Mutating a minibinder against an archaeal DUF4325 domain-containing protein

Target, the DUF4325 domain-containing protein: MLTSIHKKKKIQLAEFISKNLLLRNSADELFNHINNLKTNKITIDFDRIQSVTRAFTHQYLINKKKSNKNIIDSNISPHVKNMFDLIEKTKSASQEVNIY

Starting binder: QTVEERVKDVIKQMKKQLSKMKKNKELMERIFDSLVKRIKKAAKNPDPAERLAIILAIIEEFDDALPENSN

In silico complex, binder last:
């Protein structure tokens, strides 16, 4: 019943979007919601996520970096973490000059 | 959870994006109908890895066909 308290907001992605995180527009809709919240600290709960696409992950990470909110990812499974790490590594590699 | 449940969820998410479109909806509906047929055919593939790869490629095609969200 305490829906108006106050310092934190937790969003469960499996409920807000789906157990399957597929589309870039879904990441955009998520952050449209987040960025309109009055709270500054938002926990994004990845519990029960069964799959993520590269496209969703890429857009999620872009939107997270652009947001002024303090976004904390929780309950990230190993397979979701592997996708996050892959996308982060790819972005870094494309911006770096390979000397060797 | 099951292949059929996941396929239904994929189709549901695609339909949700179609319902929000203001322009080119008729074209996207034709694309959607074609993609749904391909998803259902792929769901019958007994090889789980091949099935997943095909369905993910179809989802990417749909995602790429959606206009940029510019609200």
């Amino acid at each position: 019943m305490l829906t108006s308290i106050h310092k934190k907001k937790k969003i469960q992605l499996a409920e807000f979007i789906s157990k399957n995180l597929l589309l870039r527009n879904s990441a955009d809709e998520l952050f449209n919601h987040i960025n309109n919240l009055k709270t500054n600290k938002i926990t994004i709960d990845f519990d029960r996520i069964q799959s993520v696409t590269r496209a969703f992950t890429h857009q999620y990470l872009i939107n997270k970096k652009k947001s002024n909110k303090n976004i904390i990812d929780s309950n990230i499974s190993p397979h979701v973490k592997n996708m996050f790490d892959l996308i982060e590594k790819t972005k870094s590699a494309s911006q770096e000059v390979n000397i060797y | 959870q099951t292949v059929e449940e996941r396929v239904k969820d994929v189709i549901k998410q695609m339909k949700k994006q179609l319902s929000k479109m203001k322009k080119n909806k008729e074209l996207m509906e034709r694309i959607f109908d074609s993609l749904v047929k391909r998803i259902k055919k792929a769901a019958k593939n007994p090889d789980p890895a091949e099935r997943l790869a095909i369905i993910l490629a179809i989802i990417e095609e749909f995602d790429d066909a959606l206009p940029e969200n510019s609200n």

All structures and outcomes here were computed, and none was confirmed by experiment.

1. With R6F and L66E, the complex was predicted to strengthen. In binder helix 1, Arg6 had only grazed target Asn20, Gln50 and Ser51, whereas Phe6 rested against Asn20, perhaps offering a firmer surface. Glu66, in helix 3, gave up leucine's faint contact with target Asn25. Both mutations entered the baseline, the best design so far.

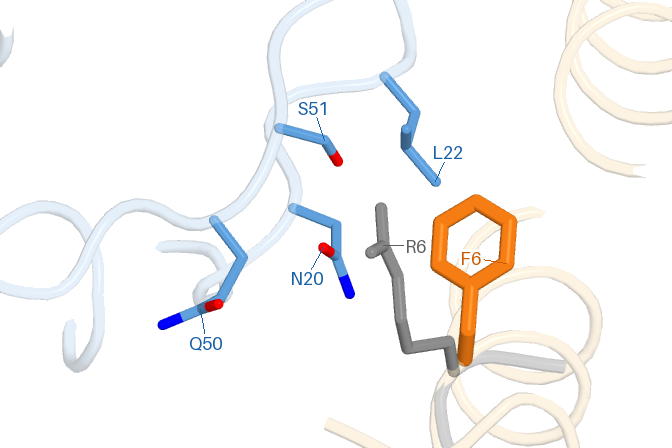
R6F beside target Asn20, Leu22, Gln50 and Ser51, with the old side chain gray, the new one orange and target residues blue. The close-ups each come from a single predicted structure, whose polar contacts are dashed; a bond that most other predictions lack is treated as absent in the text.

2. Q13R and Q17E made the modelled binder far less sticky. Binder Gln13 had hydrogen-bonded to target Ser18 and the Asn20 backbone while leaning on Leu22; arginine replaced all that with a bond to the Ile17 backbone, probably a poor trade. Glu17 bonded to target Asn25 but brought a like charge near Glu29.

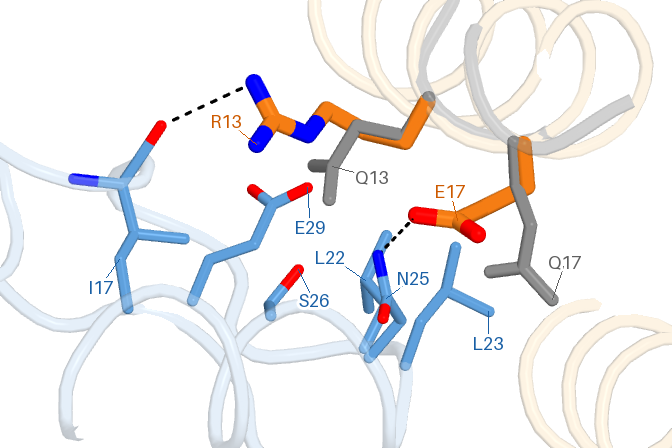
Q13R and Q17E near target Ile17, Leu22, Asn25 and Glu29, with the old binder overlaid on the new pose.

3. The D9N, V10Y variant was predicted to associate far less readily than the baseline. Binder Asp9 had hydrogen-bonded to target Ser18 and Asn20, and Val10 had sat against Leu22. The variant could not be placed reliably, so crowding by tyrosine and poorer bonding by neutral asparagine are only guesses.

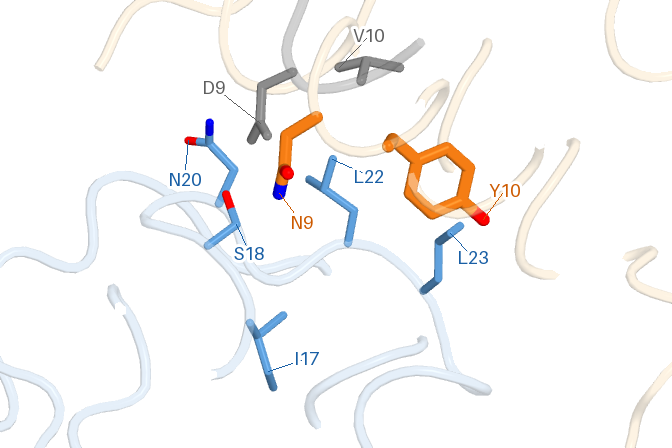
D9N and V10Y overlaid on the earlier pose, near target Ser18, Asn20 and Leu22.

4. Relative to the baseline, Q17E and L35D greatly weakened the computed association. Glu17 kept glutamine's contacts with target Leu23 and Asn25 and added a hydrogen bond, although binder Lys20 and Phe62 lost packing. Position 35, in helix 2, had no lasting target contact either way, so a charge replacing leucine may have unsettled the binder's own fold.

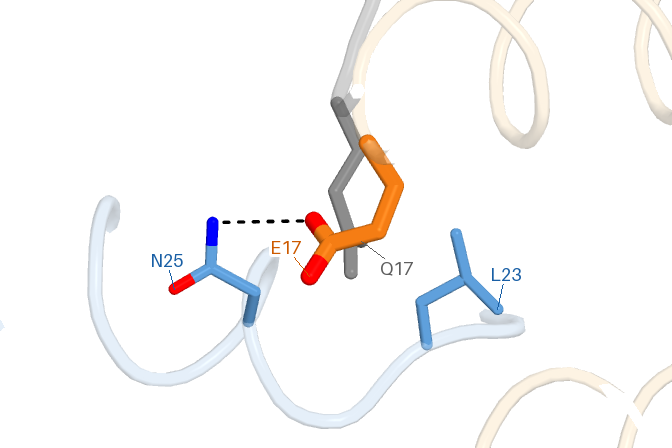
Q17E beside target Leu23 and Asn25.

5. The K16R, I59V variant's predicted grip was tighter than before. Arg16 formed a salt bridge with target Glu29, while the smaller Val59 eased away from Leu22. Binder Glu60 also reached target Thr53 and the Arg54 backbone, possibly because helix 3 settled differently. Both mutations were carried forward.

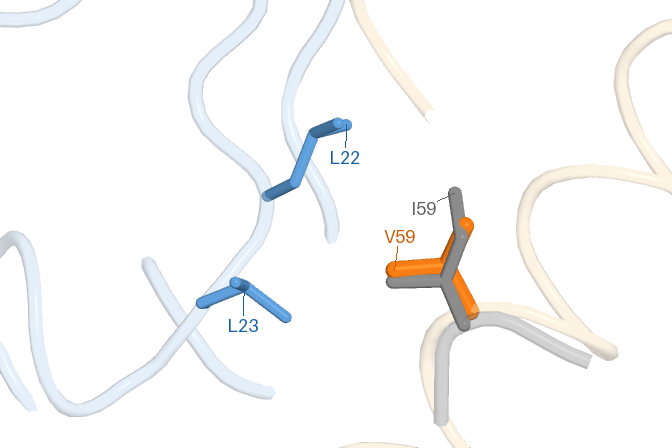
I59V beside target Leu22 and Leu23.

6. With K12R and Q17E, the modelled complex held about as well as before, and the baseline stayed. Arg12 only brushed target Ile17 and Ser18. Glu17 again bonded to target Asn25 near the negative Glu29, effects that may have cancelled. That tolerance pointed toward Q13R and L35D as the likelier problems in variants 2 and 4, although the baseline had since changed.

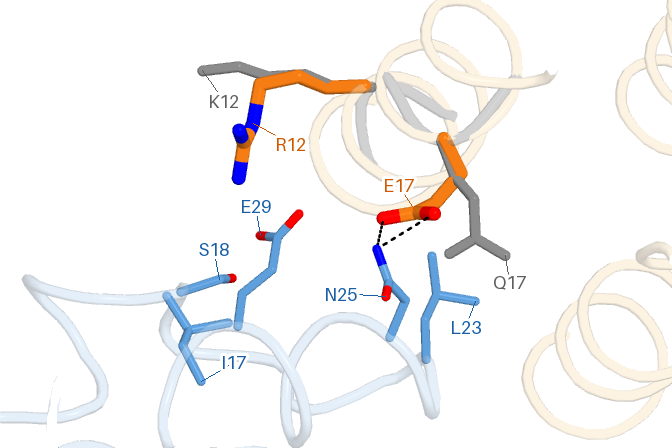
Q17E and K12R with target Ile17, Ser18, Leu23, Asn25 and Glu29.

7. R16K and I54T left the binder about as sticky in the prediction, and neither was kept. Lys16 lost the salt bridge to target Glu29, binder position 54 stayed off the interface, and Glu60 gained a bond to the target's Ala55 backbone. The Arg16 bridge therefore looked dispensable.

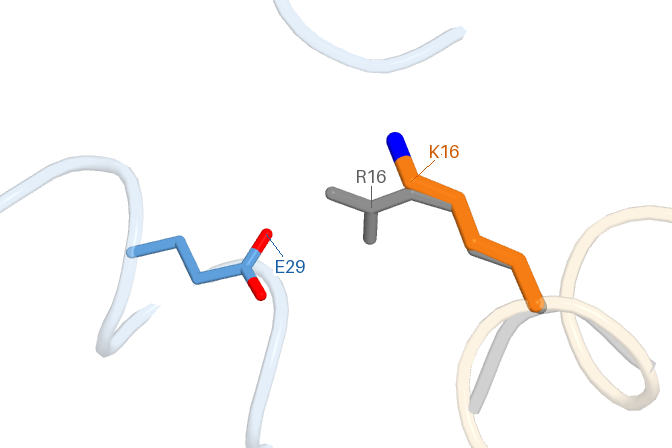
R16K beside target Glu29.

8. The Q1L, D63E variant was expected to associate far less readily. Leu1 could not keep glutamine's hydrogen bond to target Asn20. Glu63 preserved aspartate's contacts with target Leu23 and Arg24 and even added some, but binder Asp64 lost its salt bridge to Arg24. The longer acid may have disturbed that shared hold, though neither mutation was tested alone.

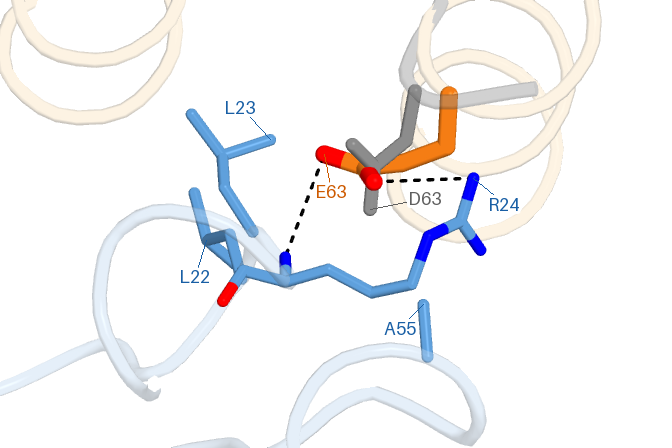
D63E among target Leu22, Leu23, Arg24 and Ala55.

9. Compared with the baseline, K20N and E60T weakened the predicted association. Binder Asn20 lacked lysine's salt bridge to target Glu29, and Thr60 lost glutamate's contacts with target Thr53 and the Arg54 backbone. Both replacements were shorter and uncharged, and either could have been responsible.

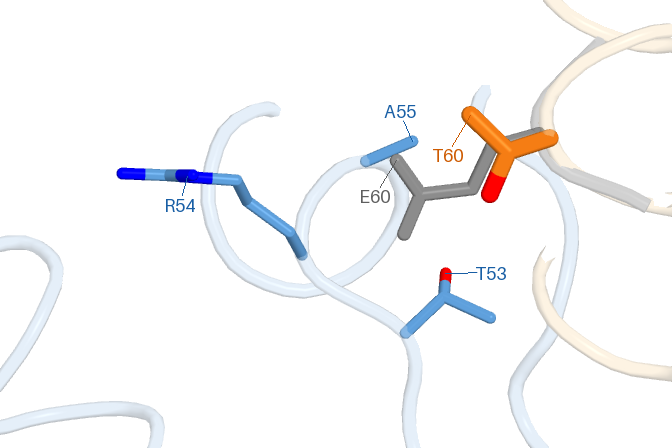
E60T near target Thr53, Arg54 and Ala55.

10. The E66L, P67M variant had a tighter computed grip. The restored Leu66 only skimmed target Asn25, but Met67 lay against Arg24, where proline had made no lasting contact. Flexible, nonpolar methionine plausibly suited arginine's hydrocarbon stem. Binder Phe62 also regained target Leu23, and Gln17 exchanged its Leu23 contact for a bond to Glu29. This became the baseline.

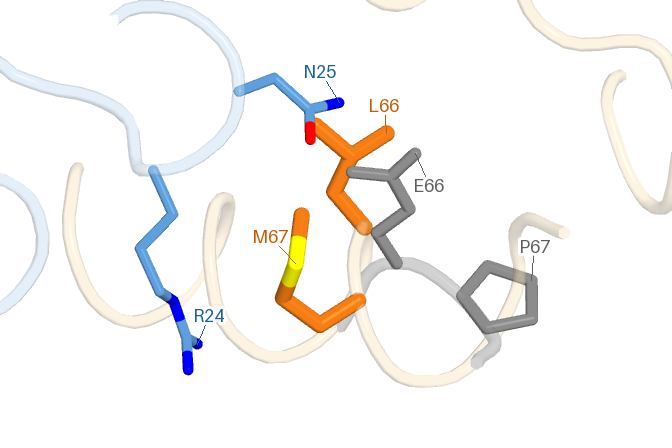
P67M and E66L near target Arg24 and Asn25, with the old binder overlaid on the new pose.

11. After Q17F and L56I, the complex was predicted to hold much as before. Phe17 traded hydrogen bonds to target Asn25 and Glu29 for broader packing across Leu23, Asn25, Ser26 and Glu29, perhaps an even exchange. Ile56 settled on target Thr53, which leucine had only grazed. Neither was adopted.

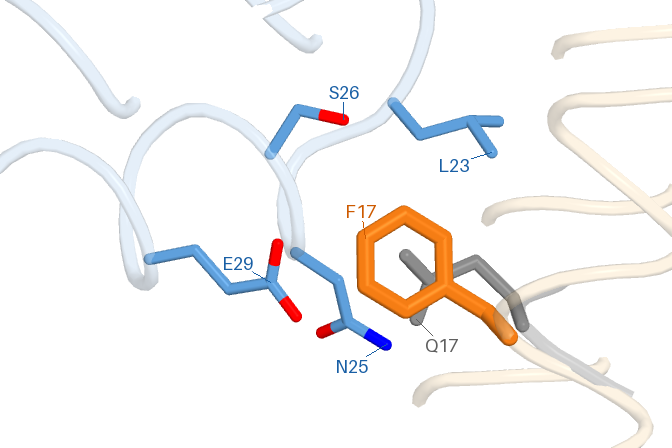
Q17F with target Leu23, Asn25, Ser26 and Glu29.

12. F6Q and V59Y rendered the modelled binder far less sticky. In the baseline, Phe6 had rested on target Asn20 and Val59 on Leu22. No trustworthy arrangement emerged for the variant; tyrosine may have been too bulky beside Leu22, and losing the Phe6 ring may also have mattered.

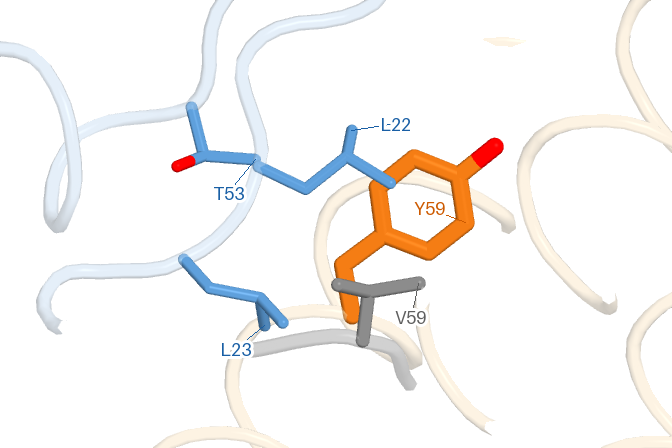
V59Y near target Leu22, Leu23 and Thr53.

13. The Q13M, K20R variant was predicted to associate less readily. Met13 still covered target Ser18, Asn20 and Leu22, but without glutamine's hydrogen bonds. Arg20 preserved the salt bridge to target Glu29, so the missing amide seemed the likelier cause, although binder Phe62 also slipped off target Leu23.

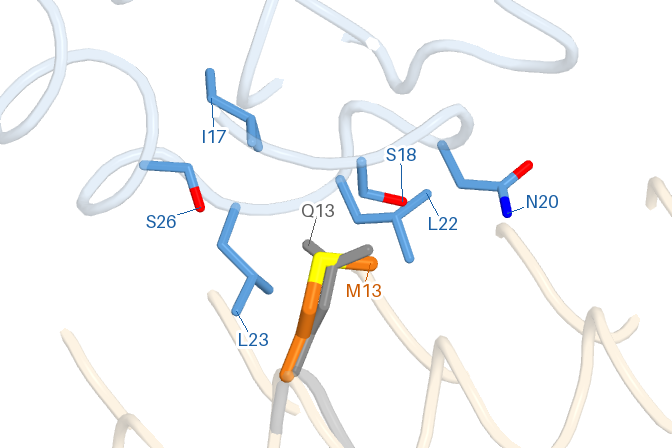
Q13M beside target Ser18, Asn20 and Leu22.

14. Against the baseline, V10K and F62L sharply weakened the computed association. Binder Val10 and Phe62 had covered target Leu22 and Leu23, respectively. The new pose was too uncertain to read, but adding a charge and shrinking a side chain would plausibly suit this greasy patch poorly.

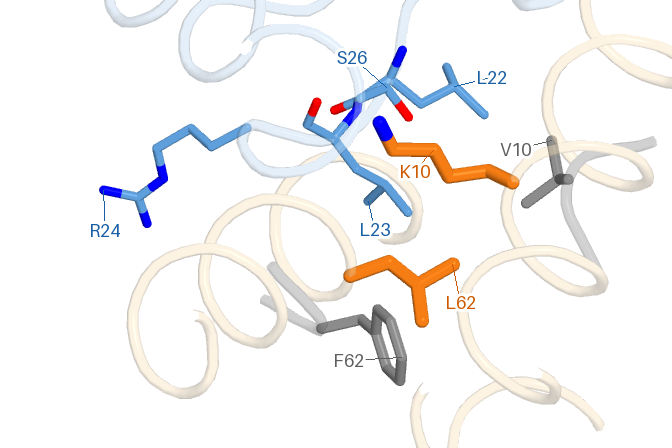
V10K and F62L overlaid on the earlier pose, near target Leu22 and Leu23.

15. The D9M, D63T variant's predicted grip was far looser. The mutations removed both the acid bonded to target Ser18 and Asn20 and the one holding Arg24 by charge and backbone. With no dependable placement, the new contacts remained unknown.

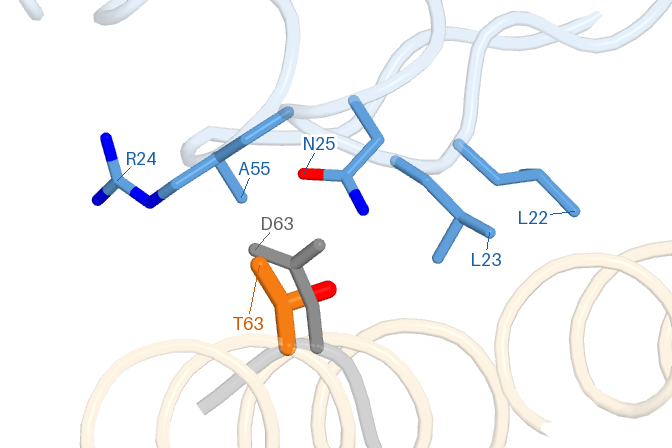
D63T near target Leu23, Arg24 and Asn25.

16. Owing to D9Y and D63A, the modelled complex weakened greatly. Tyr9 lay against target Ser18 and Leu22 without aspartate's hydrogen bonds, and binder Gln13 lost its contacts, perhaps displaced by the ring. Ala63 let go of target Arg24. Extra packing by binder Leu56 and Val59 evidently did not compensate.

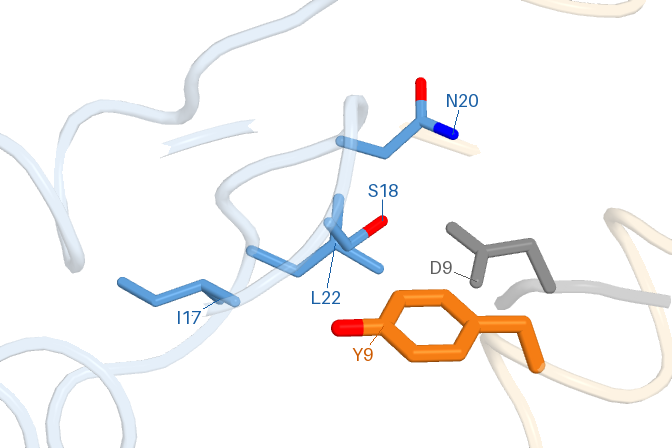
D9Y beside target Ile17, Ser18, Asn20 and Leu22.

17. D9P and K20E made the binder far less sticky in the prediction. Pro9 lost the hydrogen bonds to target Ser18 and Asn20 and, lacking a backbone NH, may have strained helix 1. Glu20 put a like charge beside target Glu29, where lysine had formed a salt bridge.

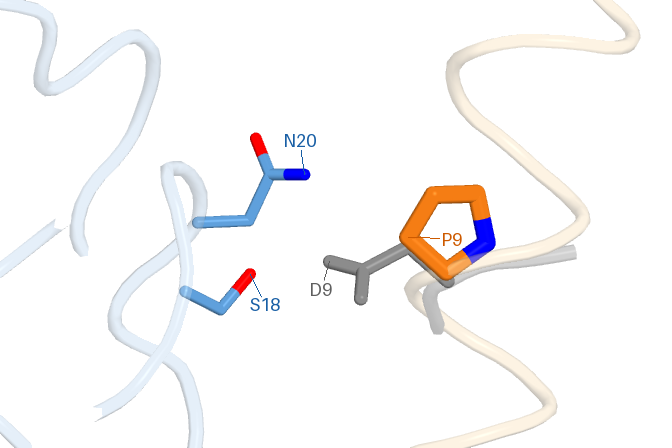
D9P beside target Ser18 and Asn20.

18. The K20Y, D63Y variant was expected to associate far less readily. Tyr20 hydrogen-bonded to target Glu29 and Tyr63 leaned on Arg24 and Asn25, but both salt bridges were gone. Binder Gln17, Val59 and Glu60 also lost contacts, suggesting that the bulky rings shifted the interface.

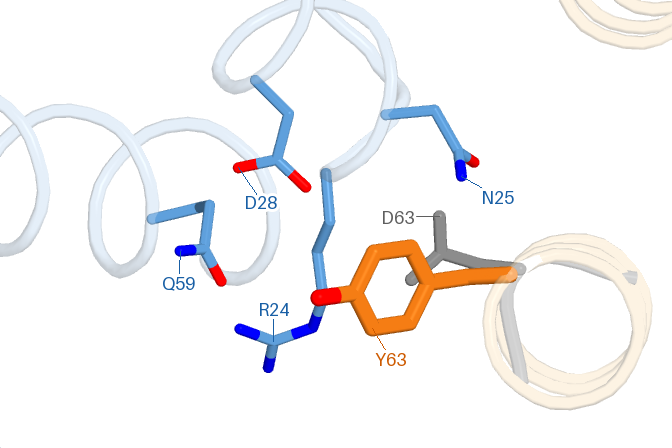
D63Y near target Arg24, Asn25, Asp28 and Gln59, with the old binder overlaid on the new pose.

The best design overall was variant 10, which carried R6F, K16R, I59V and P67M and was predicted to bind far better than the start.

Final binder: QTVEEFVKDVIKQMKRQLSKMKKNKELMERIFDSLVKRIKKAAKNPDPAERLAIILAIVEEFDDALMENSN

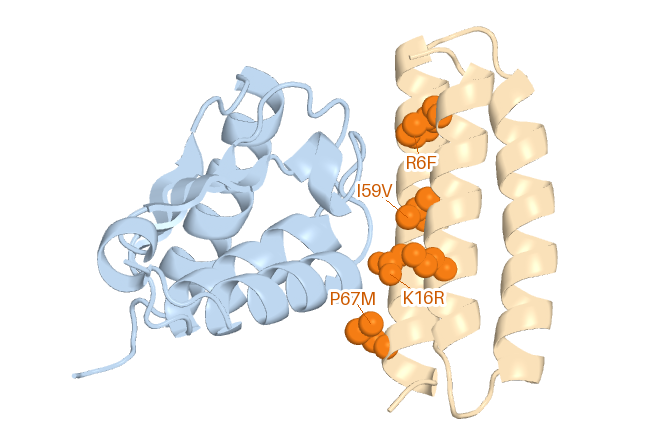
The whole final complex, with the target pale blue, the binder pale orange and side chains that differ from the start as orange spheres.

Because the mutations came in pairs, preferences at single positions remain inferences. The predictions favored a nonpolar center, with binder Val10, Val59 and Phe62 over target Leu22 and Leu23. Around it they favored closely fitted polar groups: Asp9 and Gln13 bonding to target Ser18 and Asn20, short acids at 63 and 64 holding target Arg24, a positive residue at 20 facing target Glu29, and Glu60 reaching the target backbone at Arg54. Phe6 and Met67 added packing on target Asn20 and Arg24, while binder positions 16 and 17 tolerated some change.

The predictions disfavored variants that put a charge or a tyrosine in the nonpolar center, traded the bonds at binder positions 9, 13 or 63 for packing, removed the positive charge at 20, or replaced binder Leu35 with an acid.